Binder design against a bacterial DUF1573 domain-containing protein

This site on a bacterial DUF1573 domain-containing protein posed a problem of mixed chemistry. Aromatic and aliphatic side chains lay among acidic residues and exposed backbone, spread over strands, loops and short helices, so a binder had to cover greasy patches without stranding the polar groups between them. All structures and outcomes here came from computation, and none was measured in an experiment.

Target sequence: MNKVLLALTLFLATSLVSQAQEKKVETKANPNAPVFKFQEEIFDFGEIPEGPQVTHEFKFKNIGKEPLVLANVKASCGCTTPSWPKEPVLPGKESSVTATYNTQGRVGPFTKAISITSNASEAVKVISIKGTVLSPEQEKSVPVKTPALMMAPK

Starting binder, a 69-residue minibinder: DSYLERDFYKYLFLFMRLKRRIEREGRYDRREARFYYRVFLEYRRRLRGPQFRQYFRDMRRVFRRYLGQ

Structure prediction before any mutation:
């Protein structure tokens, strides 16, 4: 009696824990999960001067059915500072992640990844900035295309 | 608009080159500086994102120093 009852209670307890663990590990195929829709996932600053910080805003929409929560946003180096919404992004709403690159002391080409950890169906979304930082000497000699607004007043 | 932003970074390049030339030489062409100021106003009018505000503040300080603007 006591051995059978003890075995039954232990079996039920282990079953409940196993079910909870399996339900907690229920994964992947949430058809209602938030989904990032970025207008662009790579931004090329082109040729930029050494000195200023440069910033791009990566706009996105949540095209899923649940609120999108960004748990963390991490750049591949300390040279790049991300900024992101701390509040949930409701279904159908737009928001953005910004990336600021410090060009000071960083002459040359760069490509920097920004990893977005969230409750989206793609748990880690990667976006990127790139460009080429020119030294003051290179600034003097680089053939620079005239910006459209400097040509526009015709 | 992404092409306008990229175009602005070309302008930023030219602006920084102008600013550094003025600092190096201690003189500037006033008509050239006024042209850069007019273009700055167009970018400021069209680029409304918060990420551009610091650029426009810094550029405005330069224009105020040399043009009284």
């Amino acid at each position: 009696m006591n051995k059978v009852l003890l075995a039954l209670t232990l079996f039920l307890a282990t079953s409940l824990v196993s079910q909870a663990q399996e339900k907690k590990v229920e994964t992947k195929a949430n058809p209602n999960a938030p989904v990032f829709k970025f207008q662009e996932e790579i931004f090329d600053f082109g040729e930029i001067p050494e000195g200023p910080q440069v910033t791009h805003e990566f706009k996105f929409k949540n095209i899923g059915k649940e609120p999108l929560v960004l748990a963390n946003v991490k750049a591949s180096c300390g040279c790049t500072t991300p900024s992101w919404p701390k509040e949930p992004v409701l279904p159908g709403k737009e928001s953005s992640v910004t990336a600021t690159y410090n060009t000071q002391g960083r002459v040359g080409p760069f490509t920097k990844a920004i990893s977005i950890t969230s409750n989206a169906s793609e748990a880690v979304k990667v976006i990127s900035i790139k460009g080429t930082v020119l030294s003051p000497e290179q600034e003097k000699s680089v053939p620079v295309k005239t910006p459209a607004l400097m040509m526009a007043p015709k | 608009d992404s092409y306008l932003e990229r175009d602005f970074y070309k302008y930023l390049f030219l602006f920084m080159r102008l600013k550094r030339r003025i600092e190096r030489e201690g003189r500037y062409d006033r008509r050239e500086a006024r042209f850069y100021y007019r273009v700055f106003l167009e970018y400021r009018r069209r680029l409304r994102g918060p990420q551009f505000r610091q650029y426009f503040r810094d550029m405005r300080r330069v224009f105020r120093r040399y043009l009284g603007q």

In the starting model, the binder's first helix ran from target Phe43 past Pro49 to Glu139 and Pro147. Its second helix covered target Leu149 and Met150, and its third met the strand bearing Gln53 and Thr55. Swaps always refer to the binder, and each mutant was made from and compared with the baseline, the best design at that point.

In our computational screen, Y11K/L12I was predicted to weaken binding. In the first helix, Tyr11 had rested on target Pro147 and Met150, while Leu12 only grazed target Pro52. The mutant gave no reliable binding pose. Replacing a ring with a charged chain beside nonpolar partners was a plausible cost, though the swaps were not separated.

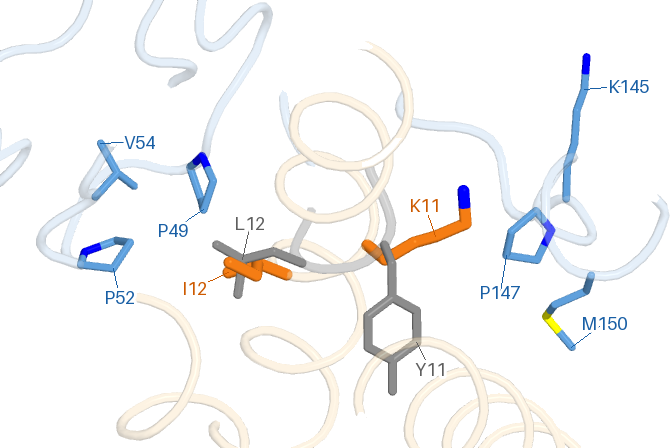
Y11K/L12I near target Pro52, Pro147 and Met150, with old side chains in gray, new ones in orange and target residues in blue. In every panel, a dashed line is a polar contact in that particular model; some don't hold up in repeat predictions, and the text doesn't count them.

Predicted affinity following R20Y/R46W turned out much lower. Binder Arg20 had formed a salt bridge with target Glu139 and a hydrogen bond to the backbone of Glu50, and Arg46, in the second helix, had leaned on target Leu149. The mutant could not be placed with confidence. Tyrosine cannot supply the salt bridge, but the bulky tryptophan may also have contributed.

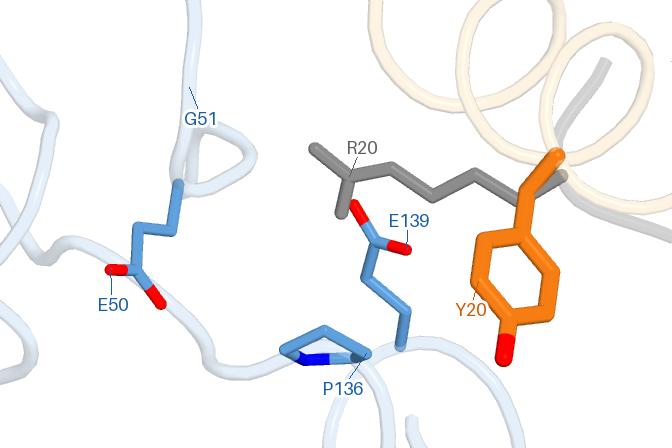
R20Y, laid onto the baseline's pose, with target Glu50, Pro136 and Glu139.

After E5D, the modelled affinity was about the same. Binder Glu5 had packed against target Phe43 and His56 and hydrogen-bonded to the histidine. Aspartate, one carbon shorter, hardly reached either, which suggested that those contacts were worth little. The starting design remained the baseline.

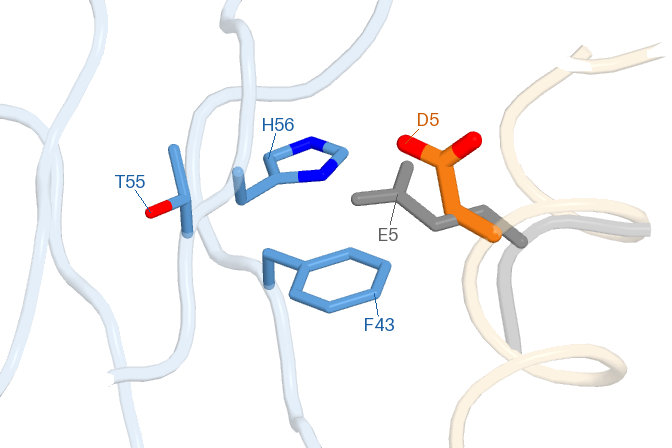
E5D beside target Phe43 and His56.

L4Y/R20E against the baseline came out much weaker in prediction. Binder Leu4 had only brushed target Leu149, whereas the swap at position 20 put an acid where arginine had paired with target Glu139. No dependable pose emerged. Charge repulsion was a reasonable suspect, although the larger ring at position 4 could not be excluded.

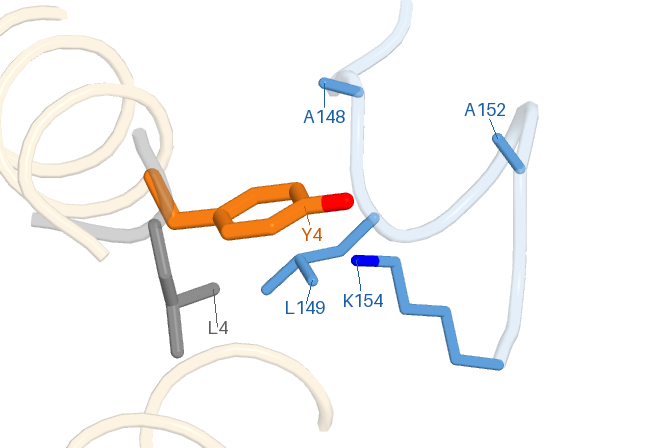
L4Y near target Ala148 and Leu149.

Checked in silico, K10E/R17H looked like a downgrade. Binder Lys10 had lain against target Pro147, and Arg17 had been at the fringe of target Glu139, Val142 and Val144. The swaps removed positive charge from the first helix, but without a trustworthy pose the loss could not be traced to a contact.

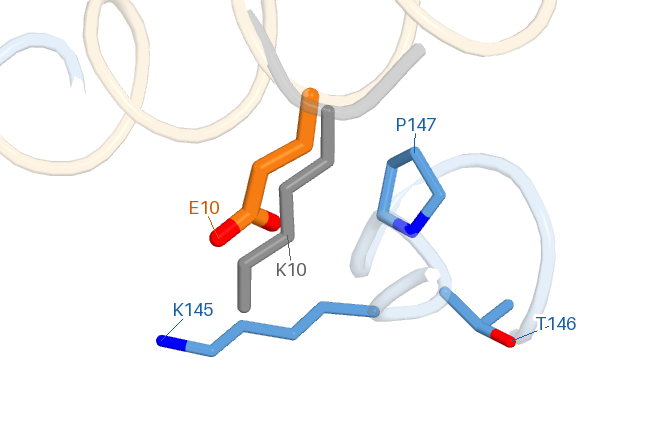
K10E with target Lys145, Thr146 and Pro147.

The screen predicted that Y11W would leave binding essentially unchanged. Tryptophan covered target Pro147 and Met150 as tyrosine had. Elsewhere, binder Arg20 gained contact with target Pro136 and Lys10 lost its contact with Pro147. The patch apparently accepted a larger ring without rewarding it, and Tyr11 stayed.

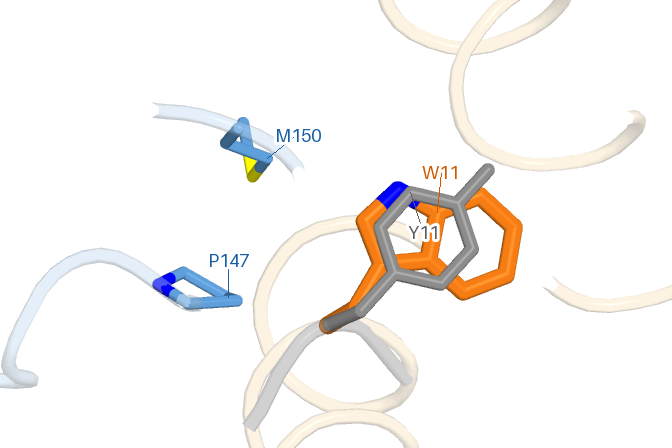
Y11W against target Pro147 and Met150.

Computed affinity following R17L/V39L was lower. The first swap removed a charge near target Glu139, and the second enlarged a side chain in the second helix that had packed on target Leu149 and Met150. Lost polar reach or crowding might have been responsible, but the pose was too uncertain to say.

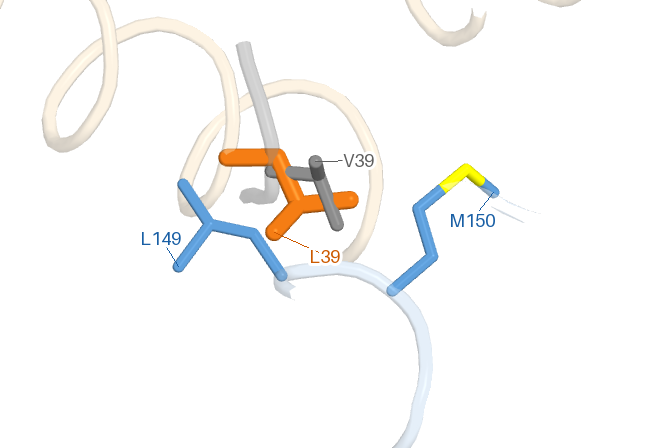
V39L beside target Leu149 and Met150.

After M16L, the expected affinity was about level with the baseline. Leucine kept methionine's contact with target Pro49 and added Pro52, while binder Arg17 gained a hydrogen bond to the backbone of target Val142. Either nonpolar chain seemed to suit these prolines, and the swap was not kept.

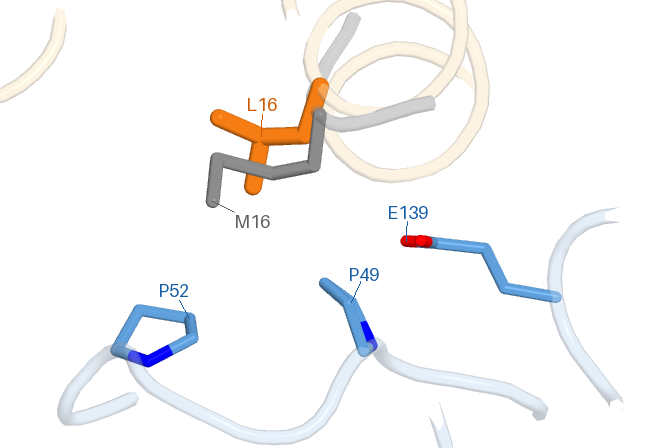
M16L with target Pro49 and Pro52.

Y55H, set against the baseline, was predicted to bind much more strongly. In the third helix, Tyr55 had packed on target Gln53 and hydrogen-bonded to the backbone of Gln53 and Thr55. Histidine kept only the bond to Gln53, and binder Leu12 came to rest on target Pro49. The smaller ring may have let the binder settle better, though the contacts did not fully explain so large a gain. This mutant became the baseline.

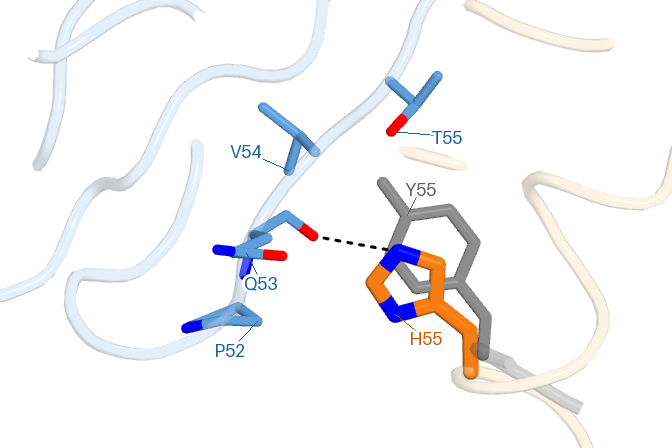
Y55H along target Gln53, Val54 and Thr55.

Y9N/R17L looked like a severe downgrade in silico. Binder Tyr9 had nestled among target Phe43, Phe45, Ile48 and Val54 while hydrogen-bonding to the backbone of Thr55. Asparagine managed only a faint touch on Phe45. Leu17 still packed on target Glu139 but lacked the backbone hydrogen bond Arg17 now made there. Vacating the hydrophobic cluster probably mattered, although neither swap was tested alone.

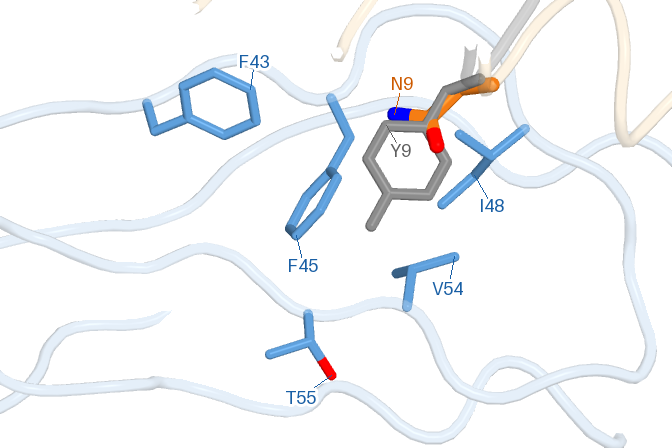
Y9N among target Phe43, Phe45, Ile48, Val54 and Thr55.

In the screen, E5A/Q51V was predicted to weaken binding sharply. Alanine lost Glu5's hold on target Phe43 and His56, while valine, in the third helix, touched target Thr55 as Gln51 had. Since E5D had loosened the same contacts harmlessly, their loss was an incomplete explanation. The missing acid, or a β-branched valine in a helix, may have mattered instead.

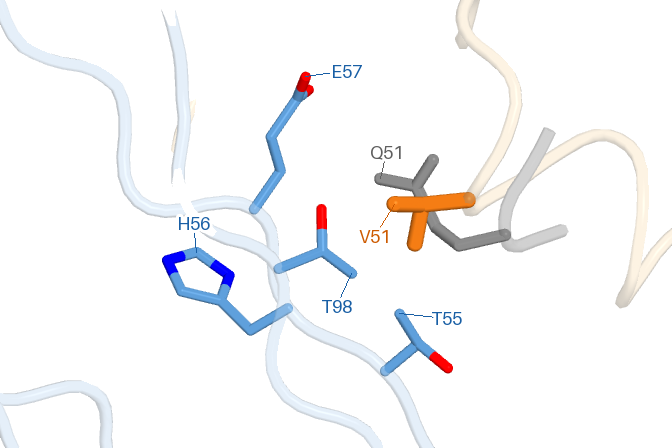
Q51V near target Thr55, His56 and Glu57.

Predicted affinity following K10E alone turned out lower. Glutamate still packed on target Pro147, and binder Val39 picked up contact with target Leu149, so lost packing did not account for the result. Charge reversal was the likelier cause, perhaps because the wider site carried several acids.

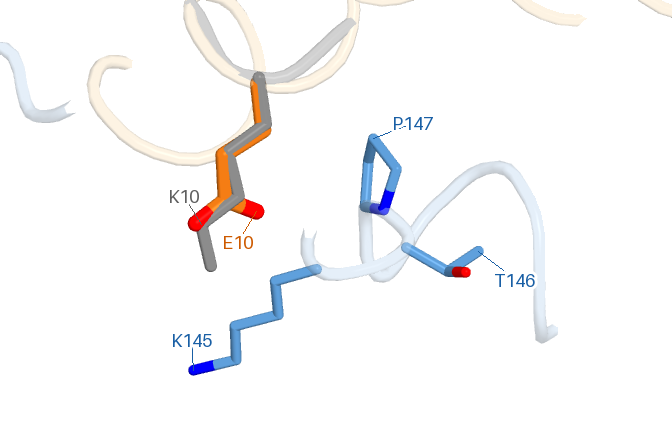
K10E beside target Pro147 and Lys145.

After F13E/Y36H, the modelled affinity was higher. In the first helix, Phe13 had touched target Ile48, Pro49, Leu134, Glu139 and Val144, and glutamate retained Pro49, Leu134 and Val144. In the second, His36 largely withdrew from Tyr36's partner, target Met150. Binder Arg24 traded an unfavorable approach to target Lys140 for a salt bridge with Glu139, Arg17 bonded to the backbone of target Val142, and Glu42 reached target Leu149. Meanwhile, binder Tyr9 lost target Phe43 and Arg20 lost its bond to target Glu50. The rearranged arginines may have outweighed the lost packing, though neither swap could claim the credit alone. Both were carried forward.

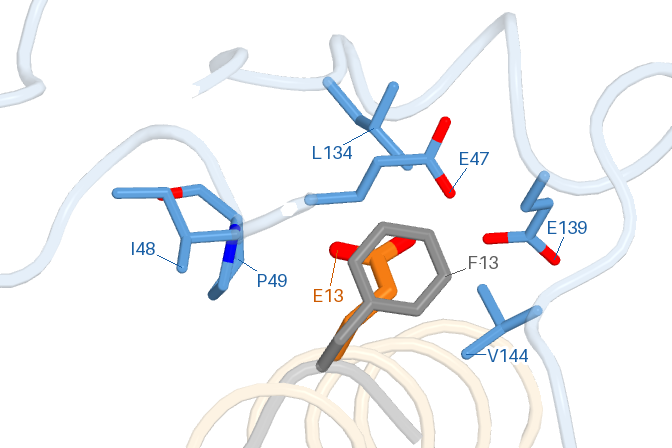
F13E with target Ile48, Pro49, Leu134, Glu139 and Val144.

Y3W/E5D against that baseline was stronger in prediction. Trp3 made less contact with target Ala148 than Tyr3 had, and Asp5 kept target Phe43 but gave up His56. The gains appeared nearby, where binder Ser2 and Tyr9 packed on target Phe43 and Leu4 on target Leu149, suggesting a better seating of the binder's N-terminal end. E5D had been neutral in an earlier background, but Y3W was never tried alone, so the pair shared the credit. This became the baseline.

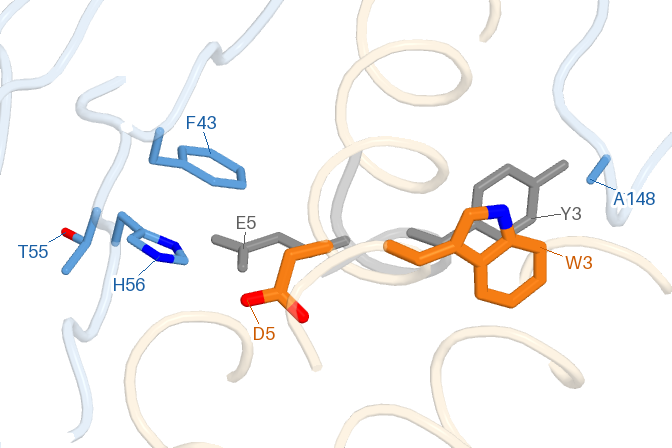
Y3W/E5D with target Phe43, His56 and Ala148.

Checked in silico, E13T looked like a step down. Threonine exchanged glutamate's packing on target Pro49 and Leu134 for contact with Val144 and a hydrogen bond to the backbone of Glu47. Binder Arg20 regained its bond to target Glu50, but Arg24 left target Glu139 and again approached Lys140. Glu13 therefore seemed to help indirectly, by favoring the Arg24 salt bridge.

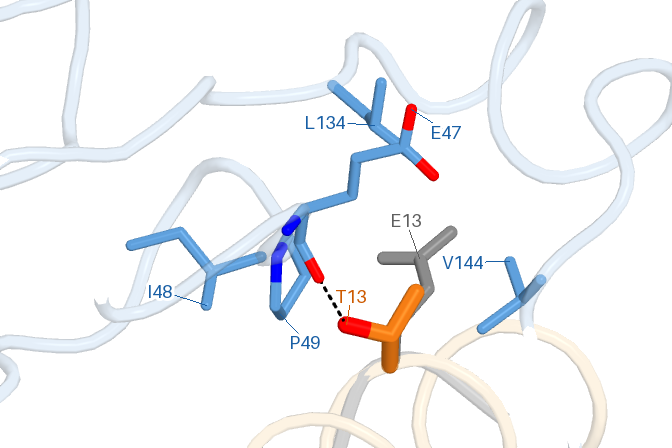
E13T near target Glu47, Pro49, Leu134 and Val144.

Our screen predicted that R6M would weaken binding greatly. Methionine packed on target Phe43 as arginine had, and the only contact lost was that of binder Glu42 with target Leu149. This hardly explained the size of the drop. Arginine's charge may have been valuable near target Glu40 and Asp44, even without a salt bridge.

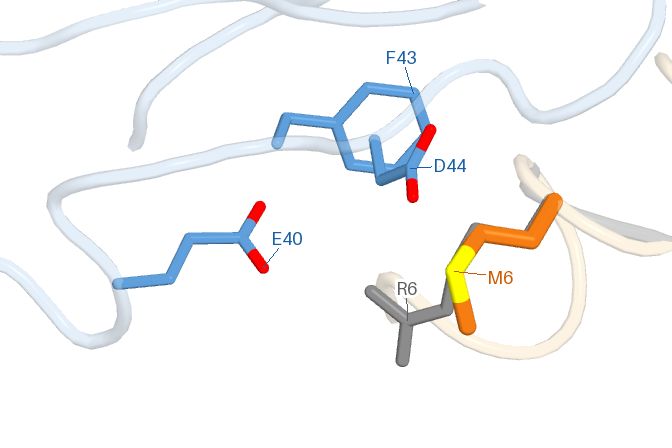
R6M with target Glu40, Phe43 and Asp44.

Computed affinity following S2G/E13M was far lower. In the binder's N-terminal loop, glycine lost Ser2's hydrogen bond to target Glu40 and most of its contact with Phe43. Met13 added packing on target Ile48 and Glu139, yet binder Arg24 lost its salt bridge as Arg20 returned to target Glu50. That echoed E13T, though the loss of serine could have contributed as much.

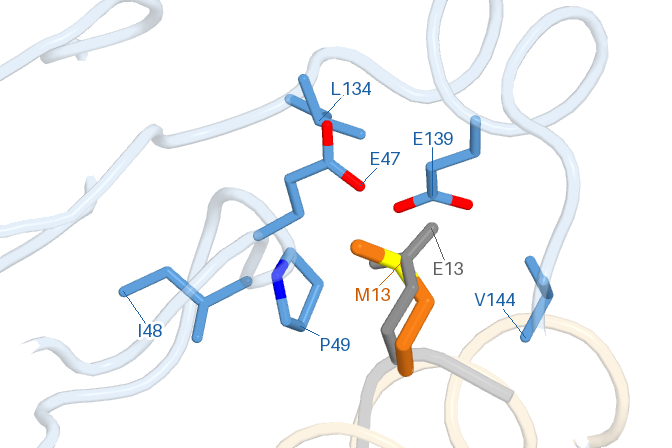
E13M among target Ile48, Pro49, Leu134 and Glu139.

After R20L/R24Y, the expected affinity was much lower. Both binder arginines had formed salt bridges with target Glu139, and Arg20 had also packed on Pro136. With neutral replacements, no convincing pose was found, consistent with this acid needing a positive partner.

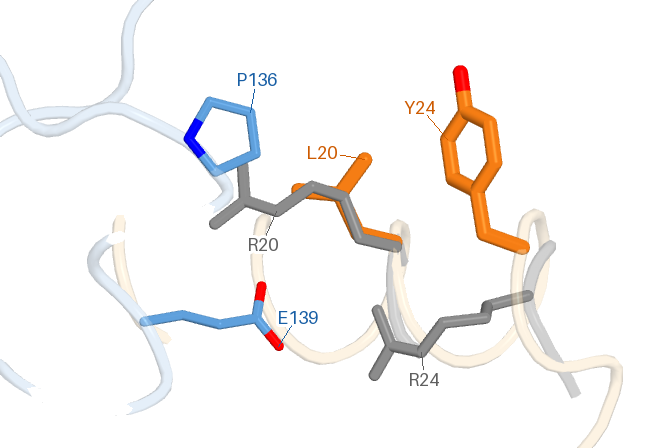
R20L/R24Y, laid onto the baseline's pose, with target Pro136 and Glu139.

Y11I against the baseline was predicted to be far weaker. Tyrosine had covered target Pro147 and Met150, and the isoleucine mutant had no reliable pose. Given that tryptophan had been tolerated and the lysine-bearing mutant had not, this patch seemed to need a broad aromatic face rather than hydrophobicity alone.

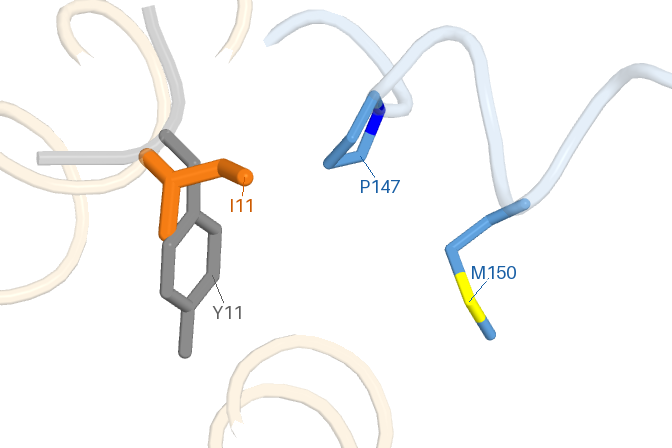
Y11I beside target Pro147 and Met150.

The best design overall carried Y3W/E5D/F13E/Y36H/Y55H. It was predicted to bind much more strongly than the starting binder, with a confidently modelled interface.

Final binder: DSWLDRDFYKYLELFMRLKRRIEREGRYDRREARFHYRVFLEYRRRLRGPQFRQHFRDMRRVFRRYLGQ

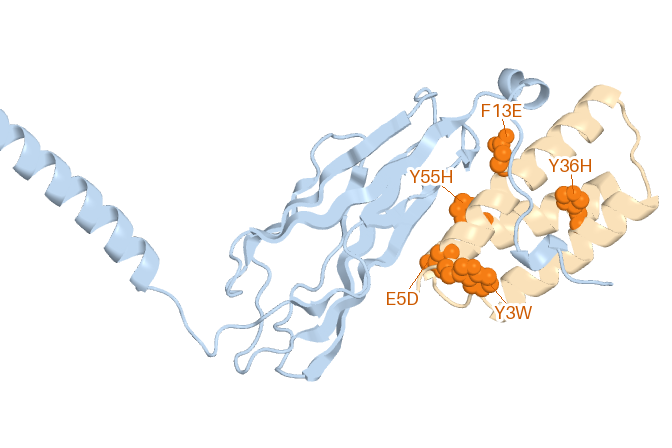
The whole final complex, with the target in pale blue, the binder in pale orange and side chains that differ from the start as orange spheres.

Taken together, the predictions favored a first helix combining aromatic anchors with positive charge. Binder Tyr9 filled the cluster of target Phe43, Phe45, Ile48 and Val54, and position 11 needed tyrosine or tryptophan over target Pro147 and Met150. Single swaps supported keeping Arg6 and Lys10, while paired swaps pointed, less directly, to Arg17, Arg20 and Arg24 around target Glu139. Histidine was clearly preferred to tyrosine at position 55, beside the backbone of target Gln53. Glutamate was the favored residue at position 13, and position 16 accepted methionine or leucine against target Pro49. The predictions argued against removing or reversing the first helix's positive charges, replacing its aromatic anchors with non-aromatic side chains, and assuming that more hydrophobic contact would raise the predicted affinity.